# A nanobody against a YdhG-like protein, one replacement at a time

The target was a bacterial YdhG-like domain-containing protein.

Target sequence: MIDEKVDQLLQELQITNPERYELVQAARNAIYSVVPNATERVMYGGFMFSGDAQFCGVFAYREHVSVEFGRGCDLPDPRGVLEGSGKLRRHIRLVSIADITGKFLEQYVDAAYRNSKLT

Starting nanobody, numbered sequentially rather than by an antibody scheme: QVQLVESGGGMVQPGGSLRLSCAASGFDFDEYEMAWVRRAPGKGPEWVSTIEHDGSETYYADSVKGRFTISRDNAKNTLYLQMNSLKPEDTALYYCARVMGLSSPESIDGLAYWGQGTQVTVSS

Here is the predicted structure of the unmutated complex.
């Protein structure tokens, strides 16, 4: 059963920002392909994903979608795609569906998920 | 509609204390990180402090660490900033802000809504 708030936020986004909606859906699909049993809830204004612990979130901004990692500092960044200047948090900026494969989103999601299990 | 109302500012001498409050309405307060940002005269906004949605972790700019304490009361939809050992450099308009996403706590990026601000003036 889909969380009512998740479905509601998706419906709002589909109406208010259809291009970001499509990109959010593609990012969500990529996350579920890596972690099929992920639980999802609305938090911080976007879609937060958890296994035993939270490992990433998907946020729709006006001109892009951000996949954000609460402990992104602990992720290896062999492709150089992580952004963020803070102590802990990093993100991958997506402006088109092509960025999902072009910025290797699934590899970073997998790494974040594996790291969430160690703590 | 999202509303953030700051209060508790005023004039104090160096070494004094103030407690700022921010009343939040129009959104599910306990689902968001909240932040304090300040703007000194003639300067751009400067991040001061951030608190997790449940208060479990707090973050501070180096310039205020050990002197300021951020807290929240989710039952009252209120954010607080306890400011101790105030310095003239702390003089600024202080804003309560709602954080969008997991933005870096050391950055003002991702701050979607700001209150009107409350003035803090530290002078002899």
């Amino acid at each position: 059963m889909i969380d009512e708030k998740v479905d509601q936020l998706l419906q709002e986004l589909q109406i208010t920002n259809p291009e970001r909606y499509e990109l959010v859906q593609a990012a969500r699909n990529a996350i579920y392909s890596v972690v099929p049993n992920a639980t999802e809830r609305v938090m911080y204004g976007g879609f937060m994903f958890s296994g035993d612990a939270q490992f990433c979130g998907v946020f729709a901004y006006r001109e892009h979608v951000s996949v954000e990692f609460g402990r992104g500092c602990d992720l290896p960044d062999p492709r150089g795609v992580l952004e963020g200047s803070g102590k802990l948090r990093r993100h991958i900026r997506l402006v088109s569906i092509a960025d999902i494969t072009g910025k290797f989103l699934e590899q970073y999601v997998d790494a974040a998920y594996r790291n969430s299990k160690l703590t | 509609q999202v509303q953030l109302v700051e209060s508790g500012g005023g004039m104090v001498q160096p070494g004094g204390s103030l407690r700022l409050s921010c009343a939040a309405s129009g959104f599910d307060f306990d689902e968001y990180e909240m932040a304090w940002v300040r703007r000194a005269p003639g300067k751009g906004p400067e991040w001061v402090s951030t608190i997790e949605h449940d208060g479990s972790e707090t973050y501070y700019a180096d310039s205020v660490k050990g002197r300021f304490t951020i807290s929240r009361d989710n039952a009252k939809n209120t954010l607080y900033l306890q400011m101790n050992s105030l310095k003239p450099e702390d003089t600024a308009l202080y804003y309560c802000a709602r954080v969008m996403g997991l933005s870096s706590p050391e950055s003002i990026d991702g701050l979607a809504y700001w209150g009107q601000g409350t003035q803090v003036t530290v002078s002899s």

Every structure and change in binding described here was predicted by a computational model, not measured.

## CDR2 and CDR3 around target Tyr44

The first mutant carried p.His53Phe in the nanobody's CDR2. His53 rested against target Met43 and Tyr44 and formed a hydrogen bond to Tyr44. The replacement was predicted to weaken binding, so the starting design remained the current lead. The mutant could not be placed reliably on the target. Phenylalanine keeps a flat ring but lacks histidine's nitrogens, so losing the hydrogen bond was a plausible cause.

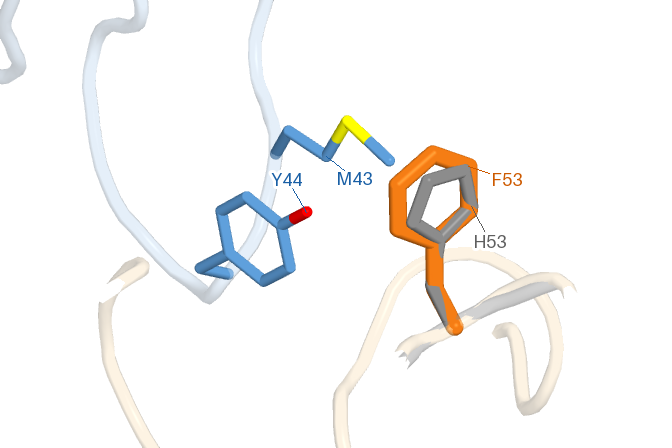
The p.His53Phe mutant laid onto the lead's pose beside target Met43 and Tyr44, with the old side chain gray, the new one orange and target residues blue. These views use one predicted model apiece and draw its polar contacts as dashes; the description keeps to bonds found in a majority of the models.

In CDR3, p.Gly101Tyr replaced a glycine whose backbone was hydrogen-bonded to the backbone of target Tyr44. Predicted affinity decreased. No dependable structure emerged, but such a bond brings two chains close together, and there may have been no room for a tyrosine.

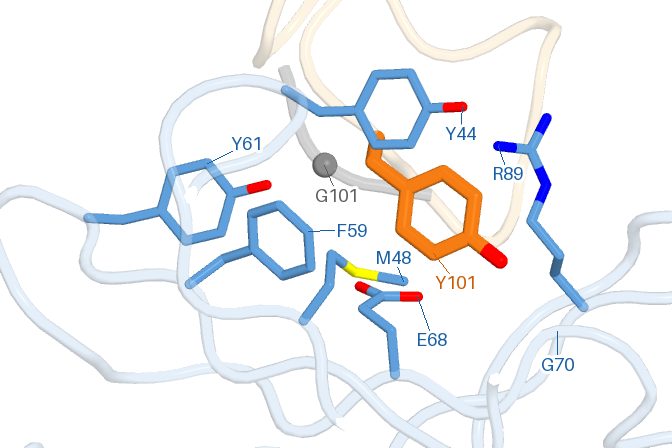
Binder p.Gly101Tyr among target residues including Tyr44, Met48, Phe59 and Tyr61.

Next door, p.Leu102Val changed a residue that packed against target Tyr44, Met48, Phe59, Glu68 and Arg89, with a backbone hydrogen bond to Glu68. This was predicted to weaken binding, and the mutant's contacts were uncertain. Valine is also hydrophobic, but being a carbon shorter, it probably could not reach as far into that cluster.

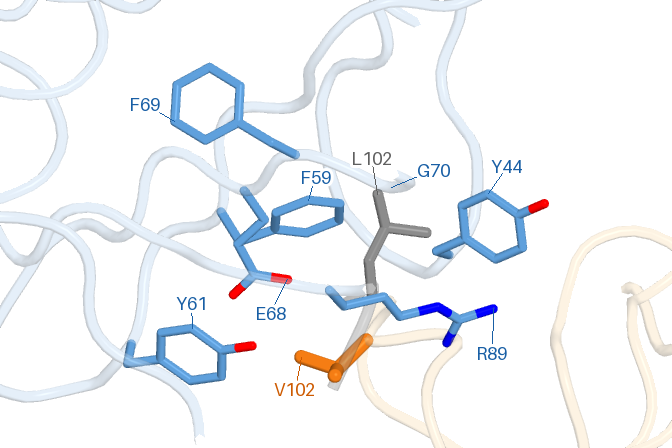
The p.Leu102Val mutant superimposed on the lead's pose, near target Tyr44, Phe59, Glu68 and Arg89.

With p.Gly101Ile, a branched aliphatic residue took the place of the glycine paired with the target's Tyr44 backbone. Predicted affinity fell, and the model settled on no clear arrangement. As with tyrosine, added bulk may have held the backbones apart.

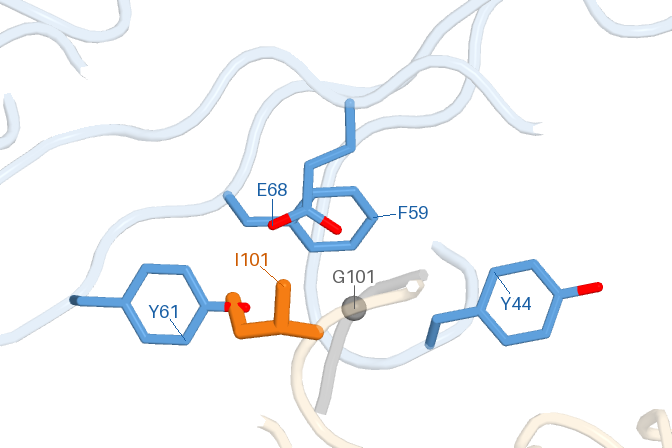
The p.Gly101Ile mutant laid onto the lead's pose, with target Tyr44, Phe59, Tyr61 and Glu68.

The replacement p.Ser103Gly removed a CDR3 side chain that only grazed target Tyr61, Glu68 and Arg89. Predicted affinity was essentially unchanged, and the current lead kept its serine. Glycine still brushed Glu68 and Arg89, and the result suggested that the serine side chain had contributed little.

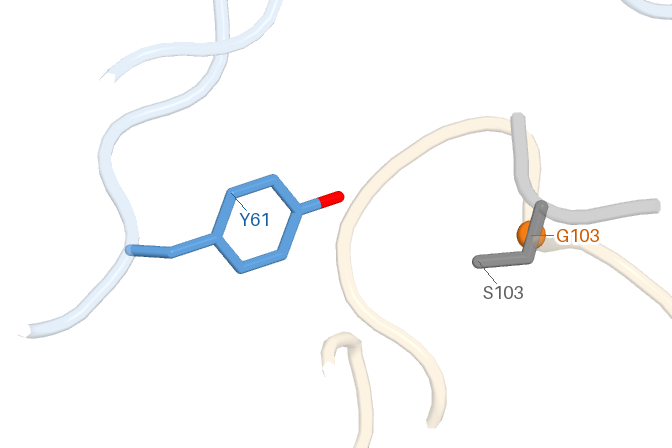
Binder p.Ser103Gly beside target Tyr61.

## CDR1 and CDR3 against the target's loops

In CDR1, p.Tyr32Gln exchanged a ring that lay against target Tyr44 and Gly45 for a flexible amide. The change was predicted to weaken binding. The modelled complex was too uncertain to read, but Gly45 has no side chain to cover its backbone, and a broad ring probably suited that surface better than glutamine did.

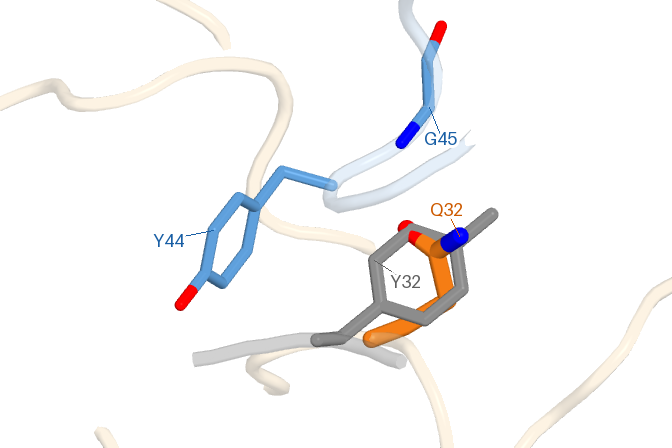
Binder p.Tyr32Gln with target Tyr44 and Gly45.

The next mutant, p.Pro105Asp, altered a CDR3 proline that had no consistent contact with the target. Predicted affinity stayed about level, and the replacement was not kept. Without a trustworthy structure, the aspartate's contacts could not explain the result.

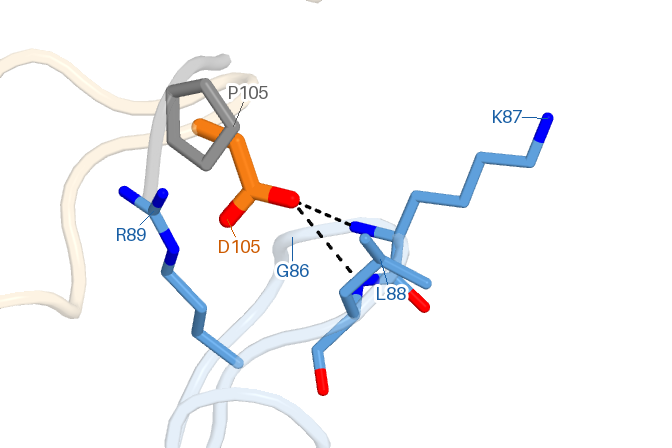
Binder p.Pro105Asp near target Gly86, Lys87, Leu88 and Arg89.

One position earlier, p.Ser104Thr added a methyl group to a serine in faint contact with target Ser85 and Gly86. There was no appreciable change in predicted affinity, so the current lead stood. Threonine did sit more snugly against both loop residues, but that extra packing apparently counted for little.

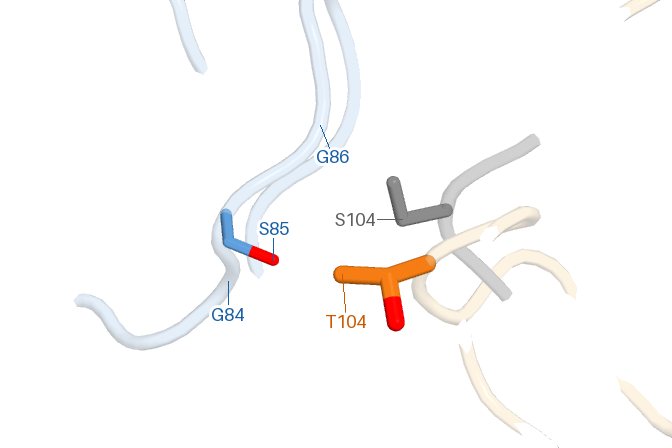
Binder p.Ser104Thr alongside target Gly84, Ser85 and Gly86.

At the backbone pairing with target Tyr44, p.Gly101Val introduced a smaller side chain than tyrosine or isoleucine. It too was predicted to weaken binding, again without a reliable placement. Together, these mutants suggested that the position needed glycine's tiny size, its backbone flexibility, or both.

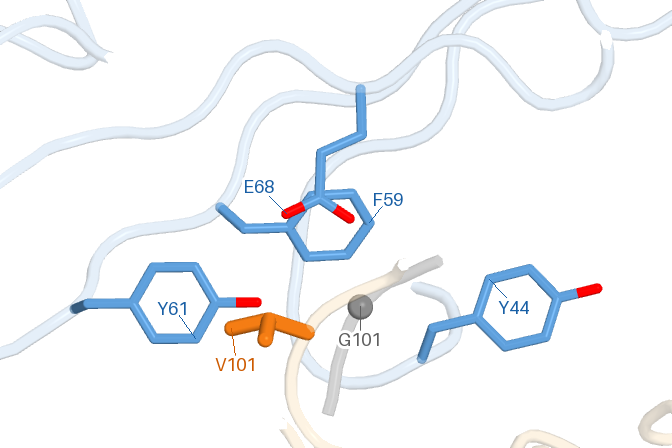
The p.Gly101Val mutant overlaid on the lead's pose, with target Tyr44, Phe59, Tyr61 and Glu68.

The replacement p.Glu106Arg reversed the charge of a CDR3 residue that skimmed target Ser85 and Gly86. Predicted affinity decreased. The arginine's contacts could not be established, but the same stretch of target carried Lys87 and Arg89, which may have made a positive charge less welcome than a negative one.

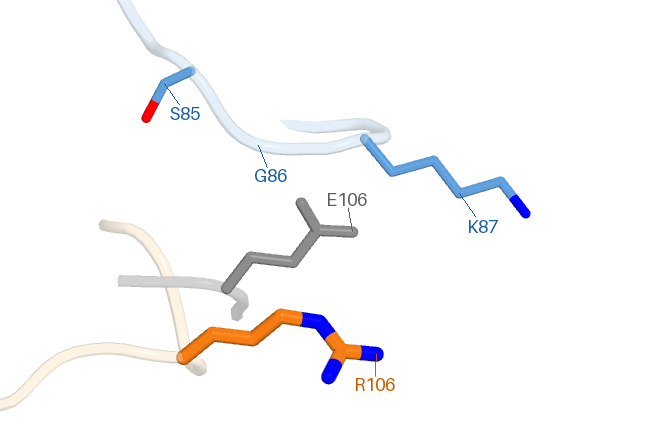
Binder p.Glu106Arg near target Ser85, Gly86 and Lys87.

Back in CDR1, p.Tyr32Thr kept a hydroxyl group while removing the ring that covered target Tyr44 and Gly45. Binding was predicted to weaken, and the geometry of the complex was left in doubt. Like glutamine, threonine probably could not stand in for the wide aromatic face.

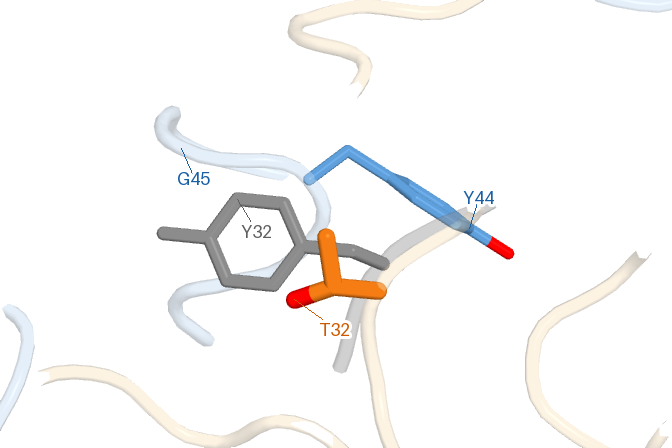
Binder p.Tyr32Thr beside target Tyr44 and Gly45.

## The middle of CDR3

The mutant p.Ser103Leu put a larger, hydrophobic side chain where serine had lightly touched target Tyr61, Glu68 and Arg89. Predicted affinity increased greatly, and this mutant became the current lead.

Leu103 packed against target Tyr61 and the strand residues Glu68 and His91, and made a backbone hydrogen bond to Arg89. Its neighbor in the binder, Leu102, stopped packing against Glu68. Leucine likely filled space that serine and glycine both left empty. Even polar residues can offer such a seat, through their ring faces and the carbon portions of their side chains.

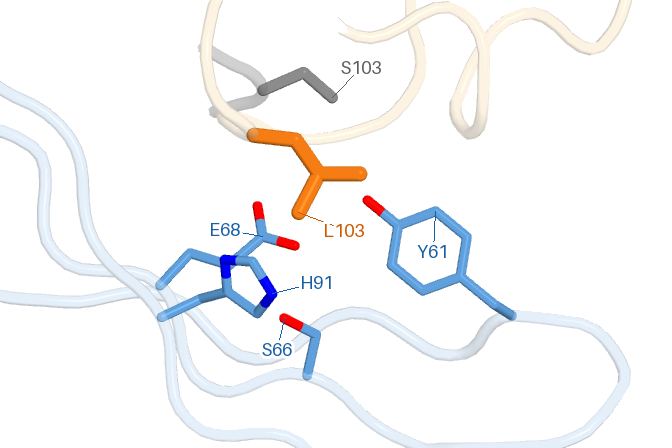
Binder p.Ser103Leu among target Tyr61, Ser66, Glu68 and His91.

On that background came p.Ser104Asp. In the current lead, Ser104 now formed hydrogen bonds to the backbone of target Ser85 and Gly86. The replacement was predicted to strengthen binding by a large margin and was carried forward with Leu103.

Aspartate bonded to the same two residues, so the contacts alone did not explain the gain. A carboxylate can be a stronger acceptor for backbone NH groups than a hydroxyl, and target Lys87 and Arg89 may have favored its charge. Threonine, tried before Leu103 was present, had offered neither advantage.

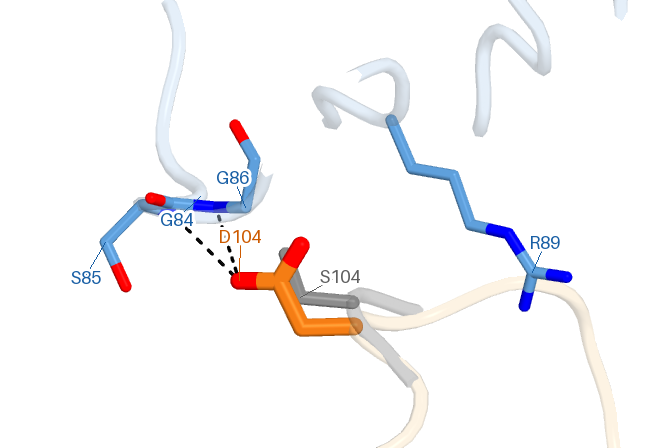
Binder p.Ser104Asp with target Gly84, Ser85, Gly86 and Arg89.

## Polar contacts in CDR2 and CDR1

In CDR2, p.His53Leu put an aliphatic side chain in place of the histidine that touched target Met43 and Tyr44 and hydrogen-bonded to the latter. Predicted affinity dropped below that of the current lead. Leucine still met Tyr44 but lost both the hydrogen bond and the Met43 contact. Taken with the phenylalanine mutant, this suggested that hydrophobic bulk was no substitute for histidine's polar ring.

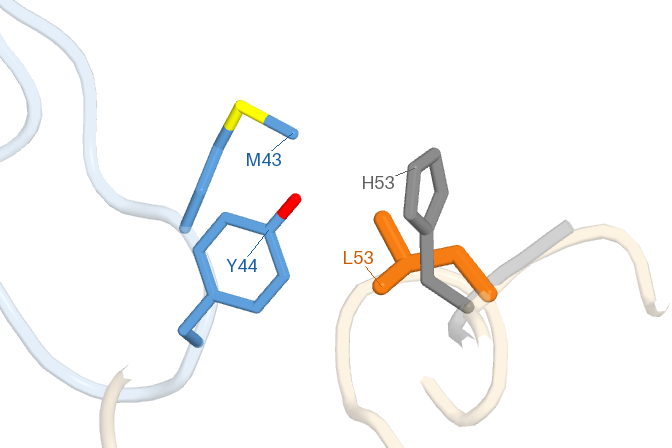
Binder p.His53Leu beside target Met43 and Tyr44.

The CDR1 replacement p.Asp28Gly removed an aspartate that formed a salt bridge with Lys5, on a target helix. Predicted affinity held roughly steady, and the current lead retained Asp28. Glycine made no lasting contact with the target. The bridge may have been dispensable because binder Glu31 could also pair with Lys5.

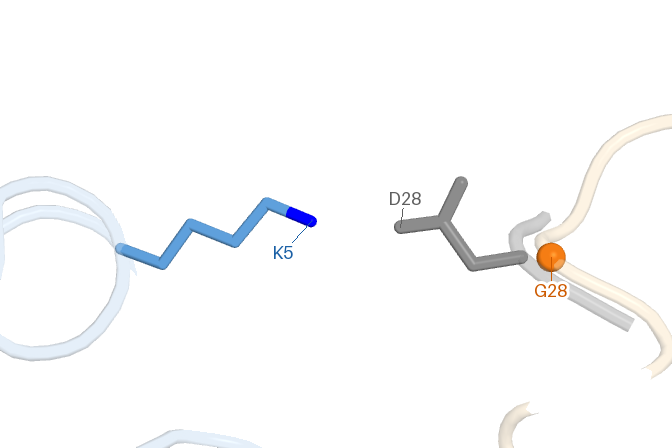
Binder p.Asp28Gly near target Lys5.

## The flanks of CDR3 and target Tyr61

With p.Asp109Pro, proline replaced a CDR3 residue that made only glancing contact with target Tyr61. This was predicted to weaken binding severely. Pro109 had no stable target contact, and other binder residues were affected: Met100 gained packing against target Gly45 but lost its backbone hydrogen bond to Tyr61, while Leu103 no longer rested on Tyr61. Proline restricts the backbone and lacks an amide hydrogen, so it probably distorted the loop that positioned those residues.

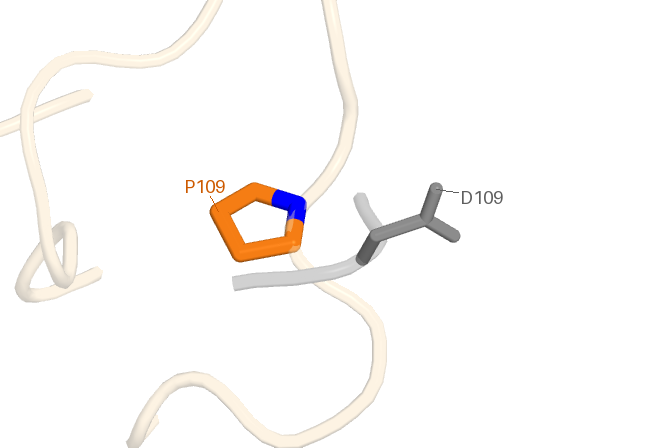
Binder p.Asp109Pro, with no target residue close enough to be drawn.

On the loop's other flank, p.Met100Leu changed a methionine that lay against target Tyr61 and made a backbone hydrogen bond to it. Predicted affinity increased, making this mutant the current lead. Leucine preserved both interactions and also packed against target Gly45, a contact that methionine had made in the starting design but not in the preceding lead. The branched, less flexible side chain may have settled more firmly between the two target residues.

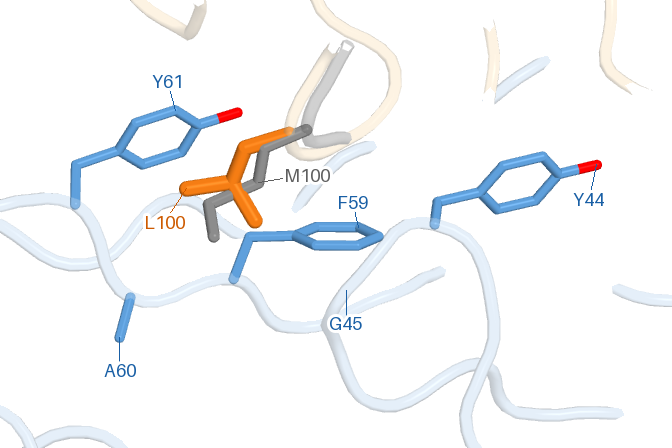
Binder p.Met100Leu with target Tyr44, Gly45, Phe59, Ala60 and Tyr61.

## The whole interface

The best design combined p.Met100Leu, p.Ser103Leu and p.Ser104Asp, all in CDR3. Its predicted affinity was far higher than that of the starting nanobody, and its interface was modelled with confidence.

Final sequence: QVQLVESGGGMVQPGGSLRLSCAASGFDFDEYEMAWVRRAPGKGPEWVSTIEHDGSETYYADSVKGRFTISRDNAKNTLYLQMNSLKPEDTALYYCARVLGLLDPESIDGLAYWGQGTQVTVSS

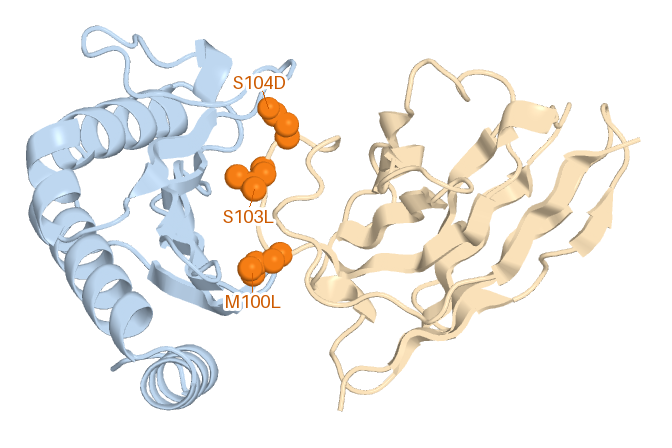
The final complex, with the target pale blue, the binder pale orange and the side chains that differ from the start as orange spheres.

Against this target, the predictions favored a CDR3 that combined hydrophobic packing with backbone hydrogen bonds. Binder Leu100 covered target Gly45 and Tyr61, Leu102 met Tyr44, Met48 and Arg89, and Leu103 lay against Tyr61, Glu68 and His91. Among these leucines, glycine was preferred at position 101, where it paired with the target's Tyr44 backbone. Position 104 did best with aspartate, which touched target Gly84 and bonded to the backbone of Ser85 and Gly86.

Outside CDR3, the predictions favored an aromatic ring at binder position 32 and a hydrogen-bonding histidine at 53, both against target Tyr44. Binder Glu31 formed a salt bridge with target Lys5, as did Glu33 and Glu52 with target Arg89, although none of these glutamates was varied. Binder Asp28 appeared dispensable.

The binder changes to avoid, by these predictions, were added bulk at 101, a shorter side chain at 102, loss of the ring at 32, a purely hydrophobic residue at 53, a positive charge at 106 and, above all, proline at 109. Those last two positions hardly met the target, so sparse contact did not mean a residue was free to change.